Student: The target is a MutT 8-oxo-dGTP pyrophosphatase of the NUDIX family, from Microbacteriaceae: MTAVVQVDDRFLVARQRDSGLWSLVGGSIEPGEEPEAALLREVREELGVPVAVRGIVGAYGGAALETSYPNGDRVGYVTIAYRCEPASTDFALEPSELIETRWVTQADIAGLDRHRWIDDVLEDAVRTAP

The starting design is an 84-residue minibinder: GAEELRALAERMVEIKEYLIEQYGEREINPFVLKMKLRPLIRAFYRNLKLVSEEDREALEDYLVENGVVNSPAAERRVAERARQ

The predicted pose of the binder on its target:
């Protein structure tokens, strides 16, 4: 699940502890968990604030999210991106997950050292903006 | 304790080296990274408060030097030592 956290024309990006690269907030669904519930849980865990889900930006997968494991299995990852409005911008970042956050316009993305799959998500978020 | 946390840090470096060997450093799938390394990063940071500040900094610097985690404070310490 992926959160497109937006205020006005700006999107929240977060620098990931594990990769050092900028990305969107999100995480995996747990067994028995609905997609939207998983999203809300992950955002609360990582940012320390609730968000309101405003819609679906898109679903993403394919070769960019595919990997091969040493045992020969090939796995394709899929994420659903939700447009989110934060209840507060006074975040309490989860230190094991996030280093820092930044509010950026879609145009600013090109200057970030980032996980490139987010480019399509943010492009779609701008195109589908209310 | 500090010794147990050091062993965890060493294990995390081993896993990161394995992933780099399999995929290349900049080409590791971010979801694989989250699956393989994030649980250990969580355990590391959760237990970091149980050791002295000196040990905390040394262990974090070790992980940063080996590319396991990213920390601006640790990166500055490591860079400063390299200039001396």
């Amino acid at each position: 699940m992926t959160a497109v956290v937006q205020v006005d024309d700006r999107f929240l990006v977060a620098r990931q502890r594990d990769s050092g690269l900028w990305s969107l907030v999100g995480g995996s669904i747990e067994p028995g968990e609905e997609p939207e519930a998983a999203l809300l849980r992950e955002v609360r865990e990582e940012l320390g604030v609730p968000v309101a889900v405003r819609g679906i930006v898109g679903a993403y997968g394919g070769a960019a999210l595919e990997t091969s494991y040493p045992n020969g299995d090939r796995v394709g990852y899929v994420t659903i991106a939700y447009r989110c409005e934060p209840a507060s911008t006074d975040f309490a970042l989860e230190p094991s997950e996030l280093i820092e956050t930044r509010w950026v316009t879609q145009a600013d993305i090109a200057g970030l050292d980032r996980h490139r799959w987010i480019d399509d998500v943010l492009e779609d978020a701008v195109r589908t903006a209310p | 304790g500090a010794e147990e946390l050091r062993a965890l840090a060493e294990r995390m470096v081993e896993i990161k080296e394995y992933l780099i060997e399999q995929y290349g450093e900049r080409e590791i799938n971010p979801f694989v990274l989250k699956m393989k390394l994030r649980p250990l990063i969580r355990a590391f940071y959760r237990n970091l408060k149980l050791v002295s500040e000196e040990d905390r900094e040394a262990l974090e610097d070790y992980l940063v030097e080996n590319g396991v985690v990213n920390s601006p404070a640790a990166e500055r310490r490591v860079a400063e030592r390299a200039r001396q």

How does it sit?

Tutor: Mostly along its second helix. At one end, binder F31 and V32 lie against a patch around target Y77. Farther along, binder R38 and R42 pair with target E97, and I41 and Y45 rest near target S96. A later loop, through binder V69 and N70, meets target R17. All structures and binding outcomes here are computed, and none is measured.

Student: The first step is E60D. What does the glutamate touch?

Tutor: It sits in helix 3 and only grazes target R17. The replacement is a predicted loss, leaving no reliable placement for the binder. So faint a contact doesn't explain that, though aspartate is less suited to helices. The start remains our template, the design each step builds on and is compared with.

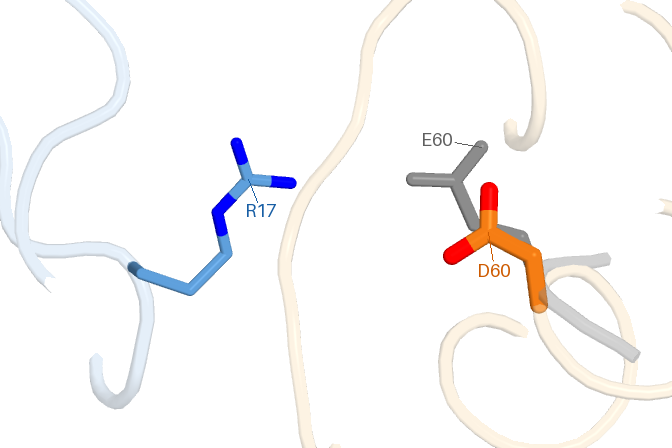
E60D near target R17, with the old side chain gray, the new one orange and target residues blue. These views use one predicted model apiece and draw its polar contacts as dashes; the text goes by what most predictions agree on, which may be fewer bonds.

Student: What about V32P, in helix 2?

Tutor: The valine nestles against target T67, Y69 and Y77. Proline is expected to hurt, and the complex becomes uncertain. Its ring probably fits this patch less well than a branched side chain, and it also constrains the backbone.

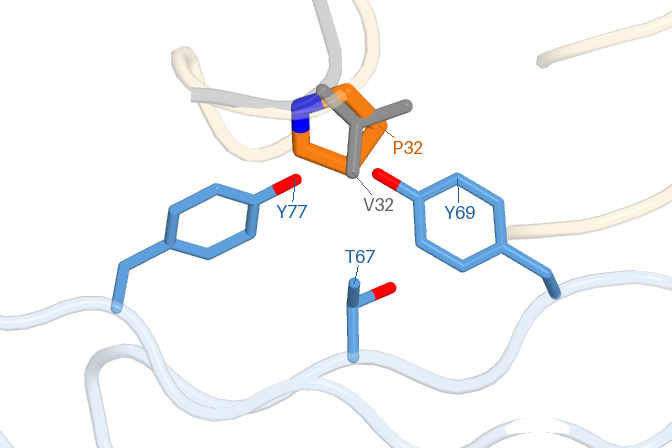
V32P laid onto the template's pose, with target T67, Y69 and Y77.

Student: And K16M+Y23W, both in helix 1?

Tutor: K16 has no lasting target contact, while Y23 brushes target T67, S68 and Y69. This is a poorer predicted binder, with no dependable pose. Tryptophan may be too bulky at that edge, but the two replacements can't be separated.

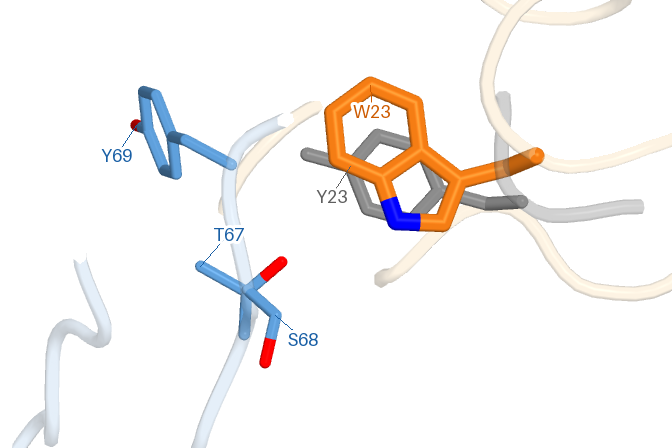
Y23W with target T67, S68 and Y69.

Student: How does Y45V fare?

Tutor: The tyrosine reaches from helix 2 to target R17 and S96. Valine brings a predicted loss, and the binder no longer settles in a clear position. It is probably too short to span those two target loops.

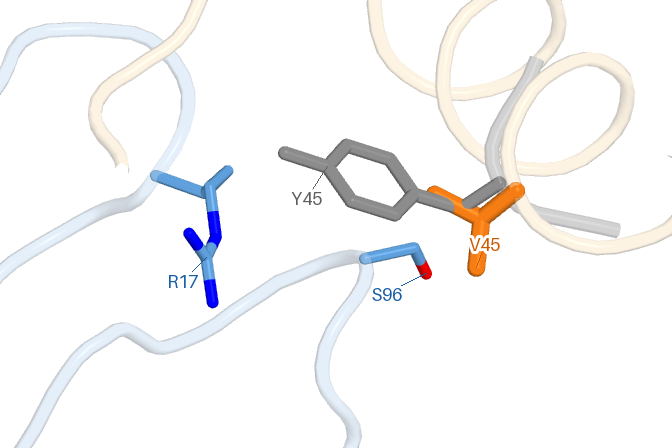
Y45V with target R17 and S96.

Student: What happens with S71F?

Tutor: This loop serine only skims target R17. Phenylalanine is expected to help, and joins the template. It too only skims R17, but contacts shift elsewhere. Binder E27 gains a hydrogen bond to target H115, F31 reaches target T79, and Y45 trades its packing on target R17 for a hydrogen bond. Binder M35 leaves target Y77, and R42 leaves target S96. The ring may act indirectly, by reshaping its loop.

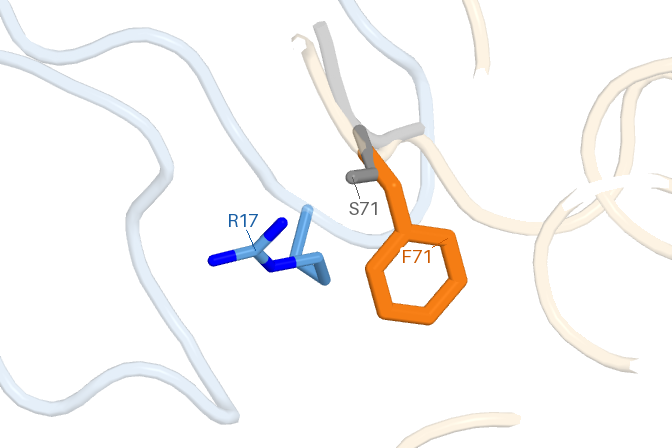
S71F beside target R17.

Student: Next is F31H, near the start of helix 2.

Tutor: In the template, that ring lies against target Y77, T79 and W117. Histidine makes a poorer predicted binder, so it is set aside. It keeps only Y77, and binder K34 loses a salt bridge to target E97. The smaller, more polar ring probably covers this largely aromatic patch less well.

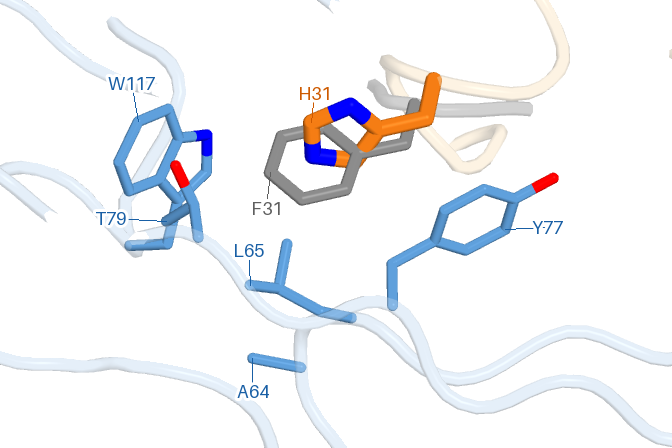
F31H with target A64, L65, Y77, T79 and W117.

Student: And F31H+N70Y?

Tutor: F31 sits as before. Binder N70, in the loop, hydrogen-bonds with target R17, largely through backbone, and touches target G20 and I99. The pair gives a large predicted gain and becomes the template. Y70 keeps its backbone bonds to R17 and lies across target D18, S19 and G20. H31 again touches just Y77, while binder N29 gains contact with target L65 and Y45 rests against R17 again. Since F31H alone was a predicted loss, the credit points to tyrosine, whose flat face probably suits this loop of small residues.

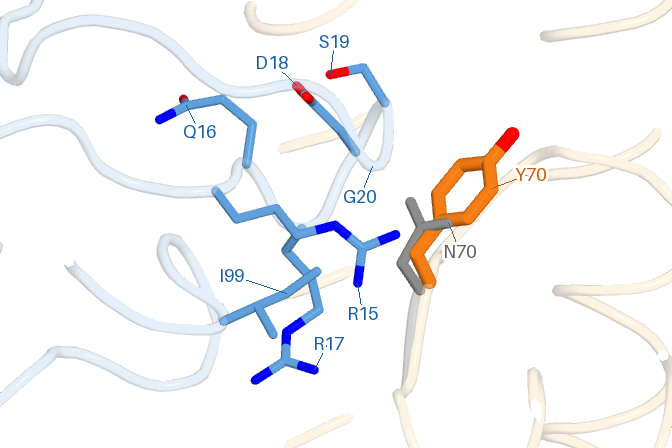
N70Y with target R15 through G20, and I99.

Student: What does K34A+V69I do?

Tutor: K34, in helix 2, forms salt bridges with target E46 and E97 and a hydrogen bond to the backbone of target G26. Binder V69 leans on target R17. The result is a much poorer predicted binder. I69 still meets R17, but A34 merely grazes target D18. Binder R38 also loses its bridge to target E42, although Y45 gains a bond to the backbone of target P95. Removing a positive charge from this acidic site is the likelier cause, though neither replacement is isolated.

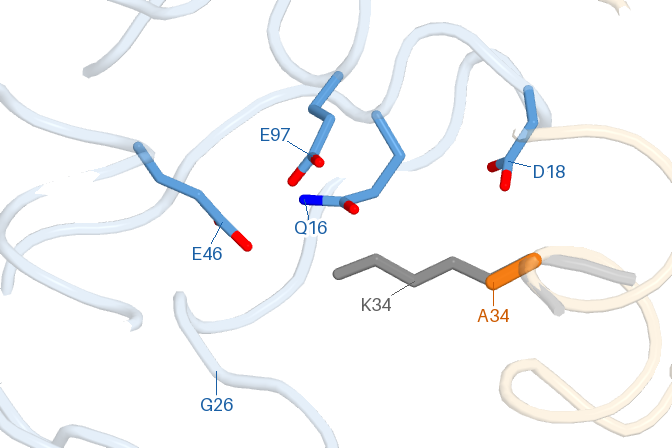
K34A with target Q16, D18, G26, E46 and E97.

Student: How about V69I+Y70N?

Tutor: These loop neighbours both meet target R17, and Y70 also covers target D18 to G20. The predicted loss is large, with no trustworthy pose. Returning to asparagine presumably gives up what the ring provided, and isoleucine's share is unclear.

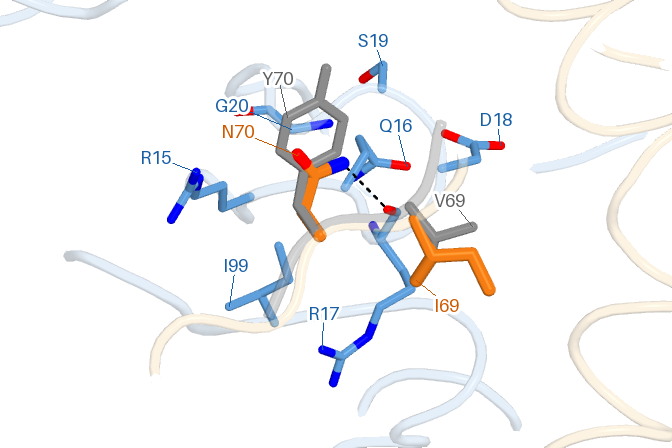
Y70N and V69I with target R15 through G20, and I99.

Student: And K34Y+Y70N?

Tutor: That replaces the lysine between target E46 and E97 along with the tyrosine on the target's R17 loop. It is expected to hurt badly, and the binder's position becomes doubtful. A neutral ring at 34 cannot form salt bridges, and asparagine offers less surface at 70, so both may contribute.

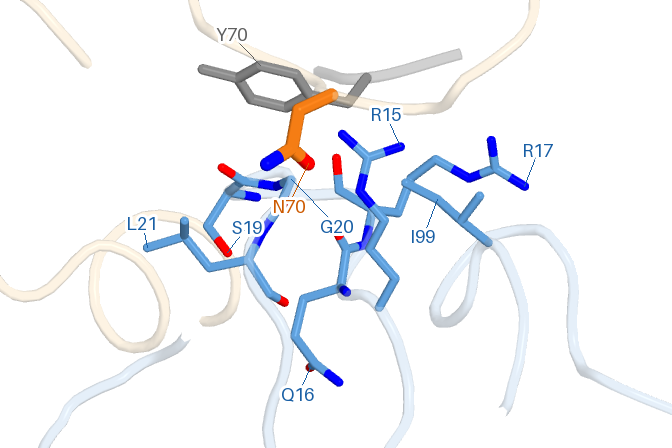
Y70N laid onto the template's pose, with target R15, Q16, R17, S19, G20, L21 and I99.

Student: What comes of H31W+Y45K?

Tutor: H31 touches target Y77. Binder Y45 hydrogen-bonds to target R17 and rests against it, P95 and S96. Together they bring a large predicted loss and no settled complex. Lysine would put a positive charge beside an arginine, and tryptophan may crowd its patch, but I can't apportion the effect.

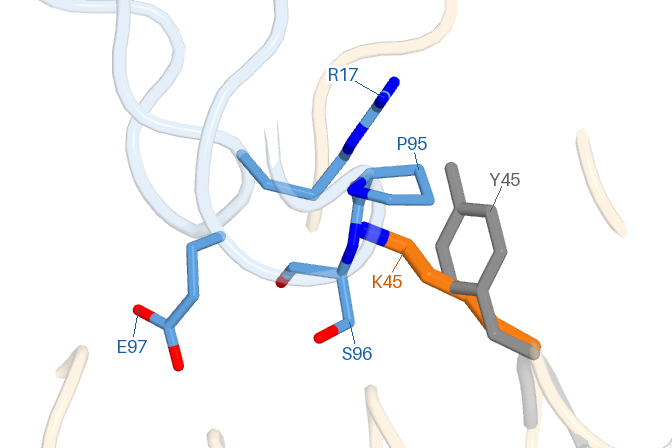
Y45K laid onto the template's pose, with target R17, P95, S96 and E97.

Student: Then P30L+Y45E?

Tutor: P30 opens helix 2 against target H115, and Y45 sits as just described. This variant is a far poorer predicted binder, without a reliable pose. Glutamate could in principle pair with target R17, but it lacks the ring, as did valine and lysine. Losing a proline that suits the start of a helix may matter too.

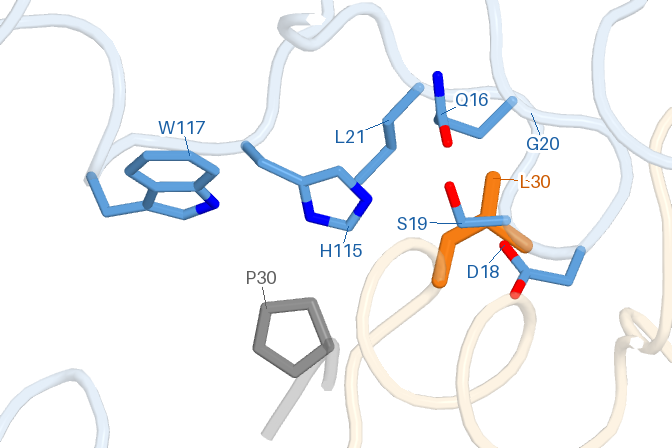
P30L laid onto the template's pose, with target Q16, D18, S19, G20, L21, H115 and W117.

Student: What about V69P alone?

Tutor: The valine contacts target R17, right beside binder Y70. Proline is expected to hurt a great deal, and no clear binding mode remains. It may bend the loop so that position 70 can no longer offer its backbone to R17.

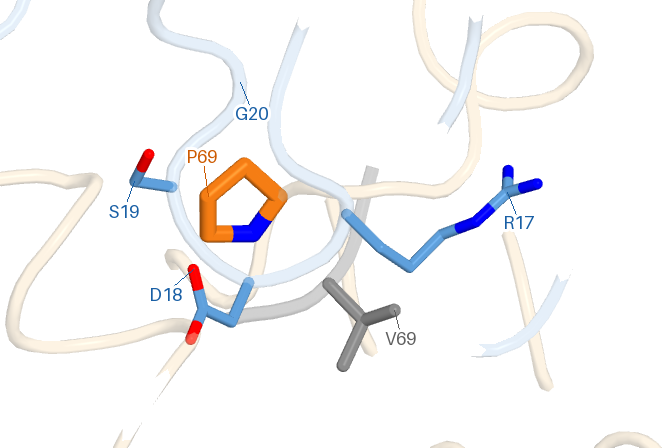
V69P laid onto the template's pose, with target R17, D18, S19 and G20.

Student: How does K34R+V68I turn out?

Tutor: K34 holds target E46, E97 and the G26 backbone, while binder V68, in the loop, brushes target R17 and D18. The outcome is a large predicted loss. R34 keeps those salt bridges and adds one to target D18, but the G26 bond goes, and binder L33 loses touch with D18. I68 stays as marginal as valine. Lysine's size may matter as well as its charge, though I68 could be responsible instead.

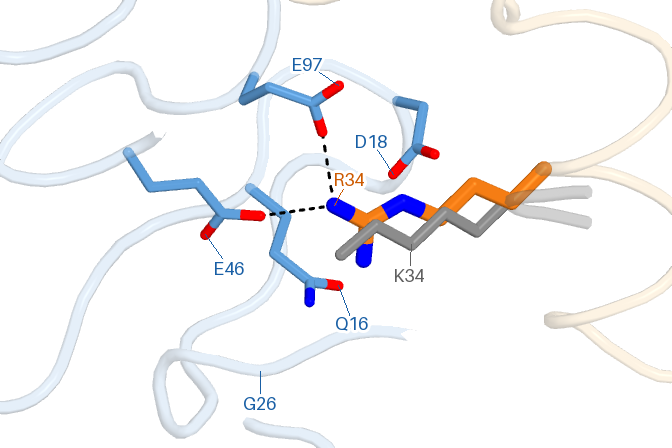
K34R with target Q16, D18, G26, E46 and E97.

Student: And L33E+V69F?

Tutor: L33, in helix 2, lies against target D18 and S19, and V69 against target R17. The pair is expected to hurt greatly, leaving the placement uncertain. Glutamate may be repelled by D18, and phenylalanine may overfill the valine's space. Either could be enough.

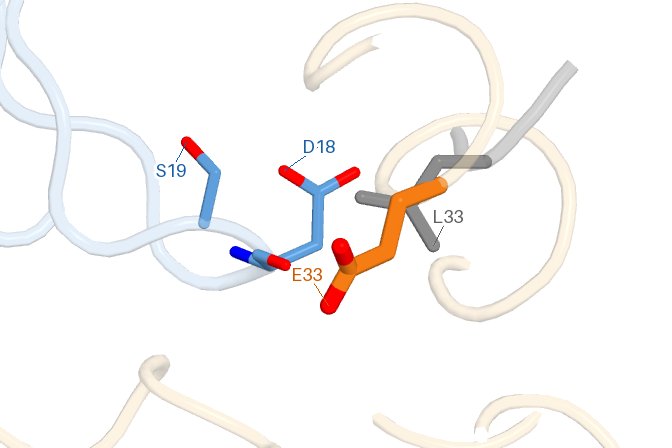
L33E laid onto the template's pose, with target D18 and S19.

Student: What does I41R bring?

Tutor: The isoleucine sits in helix 2, touching target D18 and S96. Arginine makes a much poorer predicted binder. It does form salt bridges with target D18 and E97, bond to the S96 backbone and touch R17, and binder R42 gains a bridge to target E45. But binder K34 loses target E97, and H31 loses target Y77. The new arginine may compete with K34 and shift the helix, so added salt bridges need not improve an interface.

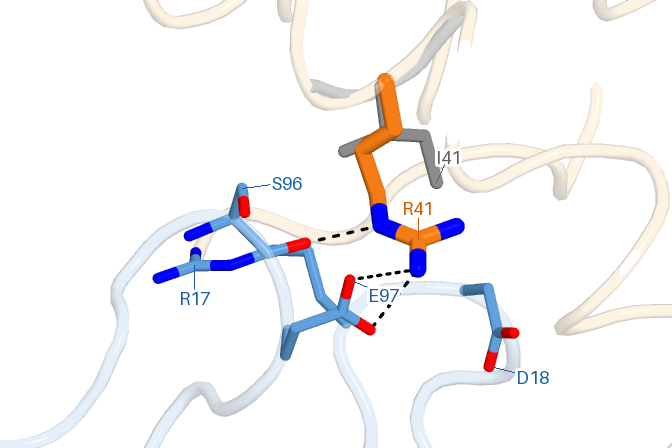
I41R with target R17, D18, S96 and E97.

Student: And V69K?

Tutor: Again this is the valine against target R17. The predicted loss is large, and the binder finds no dependable position. A long, positive side chain is probably a poor neighbour for arginine. Together with the proline result, this suggests a need for a compact nonpolar residue that leaves the loop's shape alone.

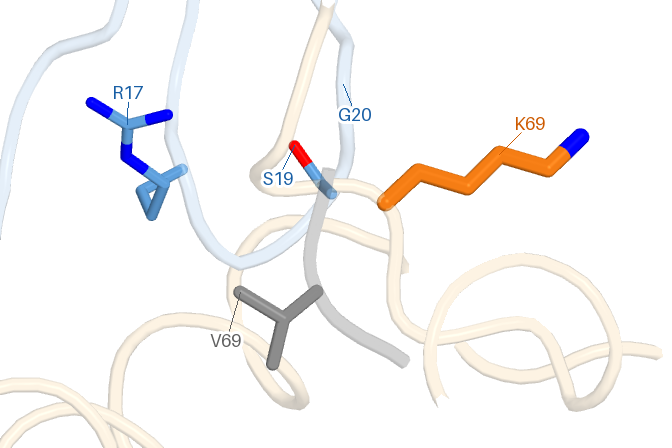
V69K laid onto the template's pose, with target R17, S19 and G20.

Student: What about E27A+F71L?

Tutor: Both are loop residues with only glancing contacts in this template, E27 with target H115 and F71 with target R17. Replacing them is expected to hurt badly, and the pose becomes unreliable. The contacts don't account for this. An indirect role for F71 would fit the S71F result, but E27A may also contribute.

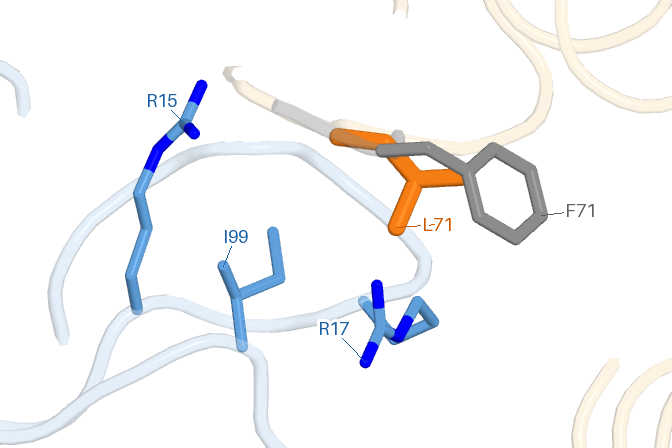
F71L laid onto the template's pose, with target R15, R17 and I99.

Student: And Y70A?

Tutor: The tyrosine bonds to target R17 through its backbone and covers target D18, S19 and G20. Alanine gives a large predicted loss. The backbone bonds survive while the side-chain contacts vanish, which strongly suggests that the ring's coverage is what sets tyrosine apart.

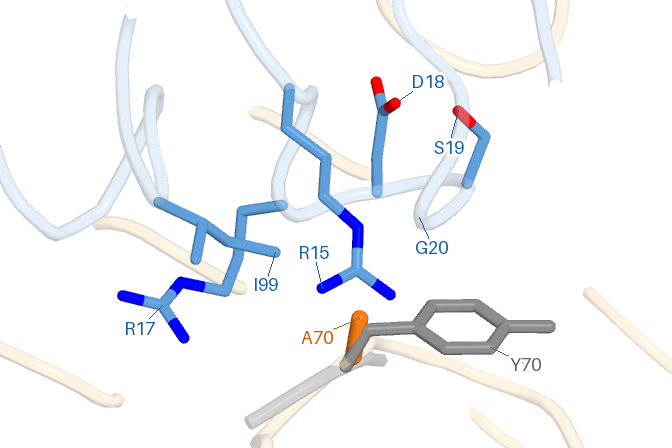
Y70A with target R15, R17, D18, S19, G20 and I99.

Student: Which design comes out best overall?

Tutor: The template carrying F31H+N70Y+S71F, a far better predicted binder than the start, with a confidently modelled interface: GAEELRALAERMVEIKEYLIEQYGEREINPHVLKMKLRPLIRAFYRNLKLVSEEDREALEDYLVENGVVYFPAAERRVAERARQ

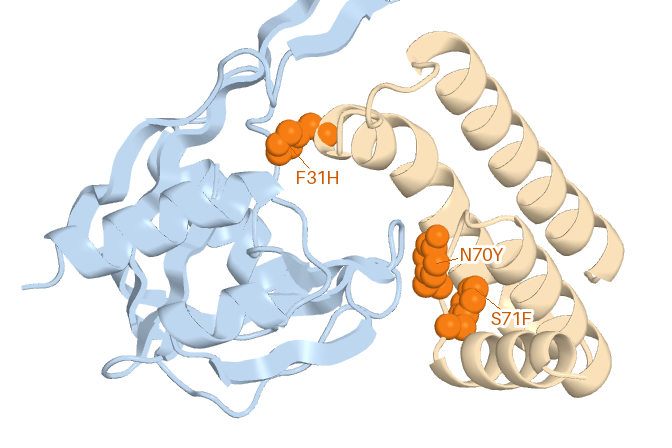
The final complex, with the target pale blue, the binder pale orange and side chains that differ from the start as orange spheres.

Student: So what does this target want from a binder?

Tutor: The predictions favor close coverage of the target's loop from R17 to G20. On the binder, that means tyrosine at 70 with its backbone bonded to R17, valine at 69, phenylalanine at 71 in an apparently indirect role, and tyrosine at 45 reaching between target R17 and S96. Nonpolar L33 and I41 flank target D18.

They also favor positive charge facing target E42, E46 and E97, supplied by binder K34, R38 and R42, although K34 was changed only in pairs and the arginines never were. Near target Y77, they favor valine at binder position 32. Histidine at 31 is carried along, but phenylalanine did better in the only direct comparison.

They disfavor proline at 32 or 69, lysine at 69, arginine at 41, and removing the ring at 45 or 70. Even residues that hardly meet the target deserve care, as E60D shows.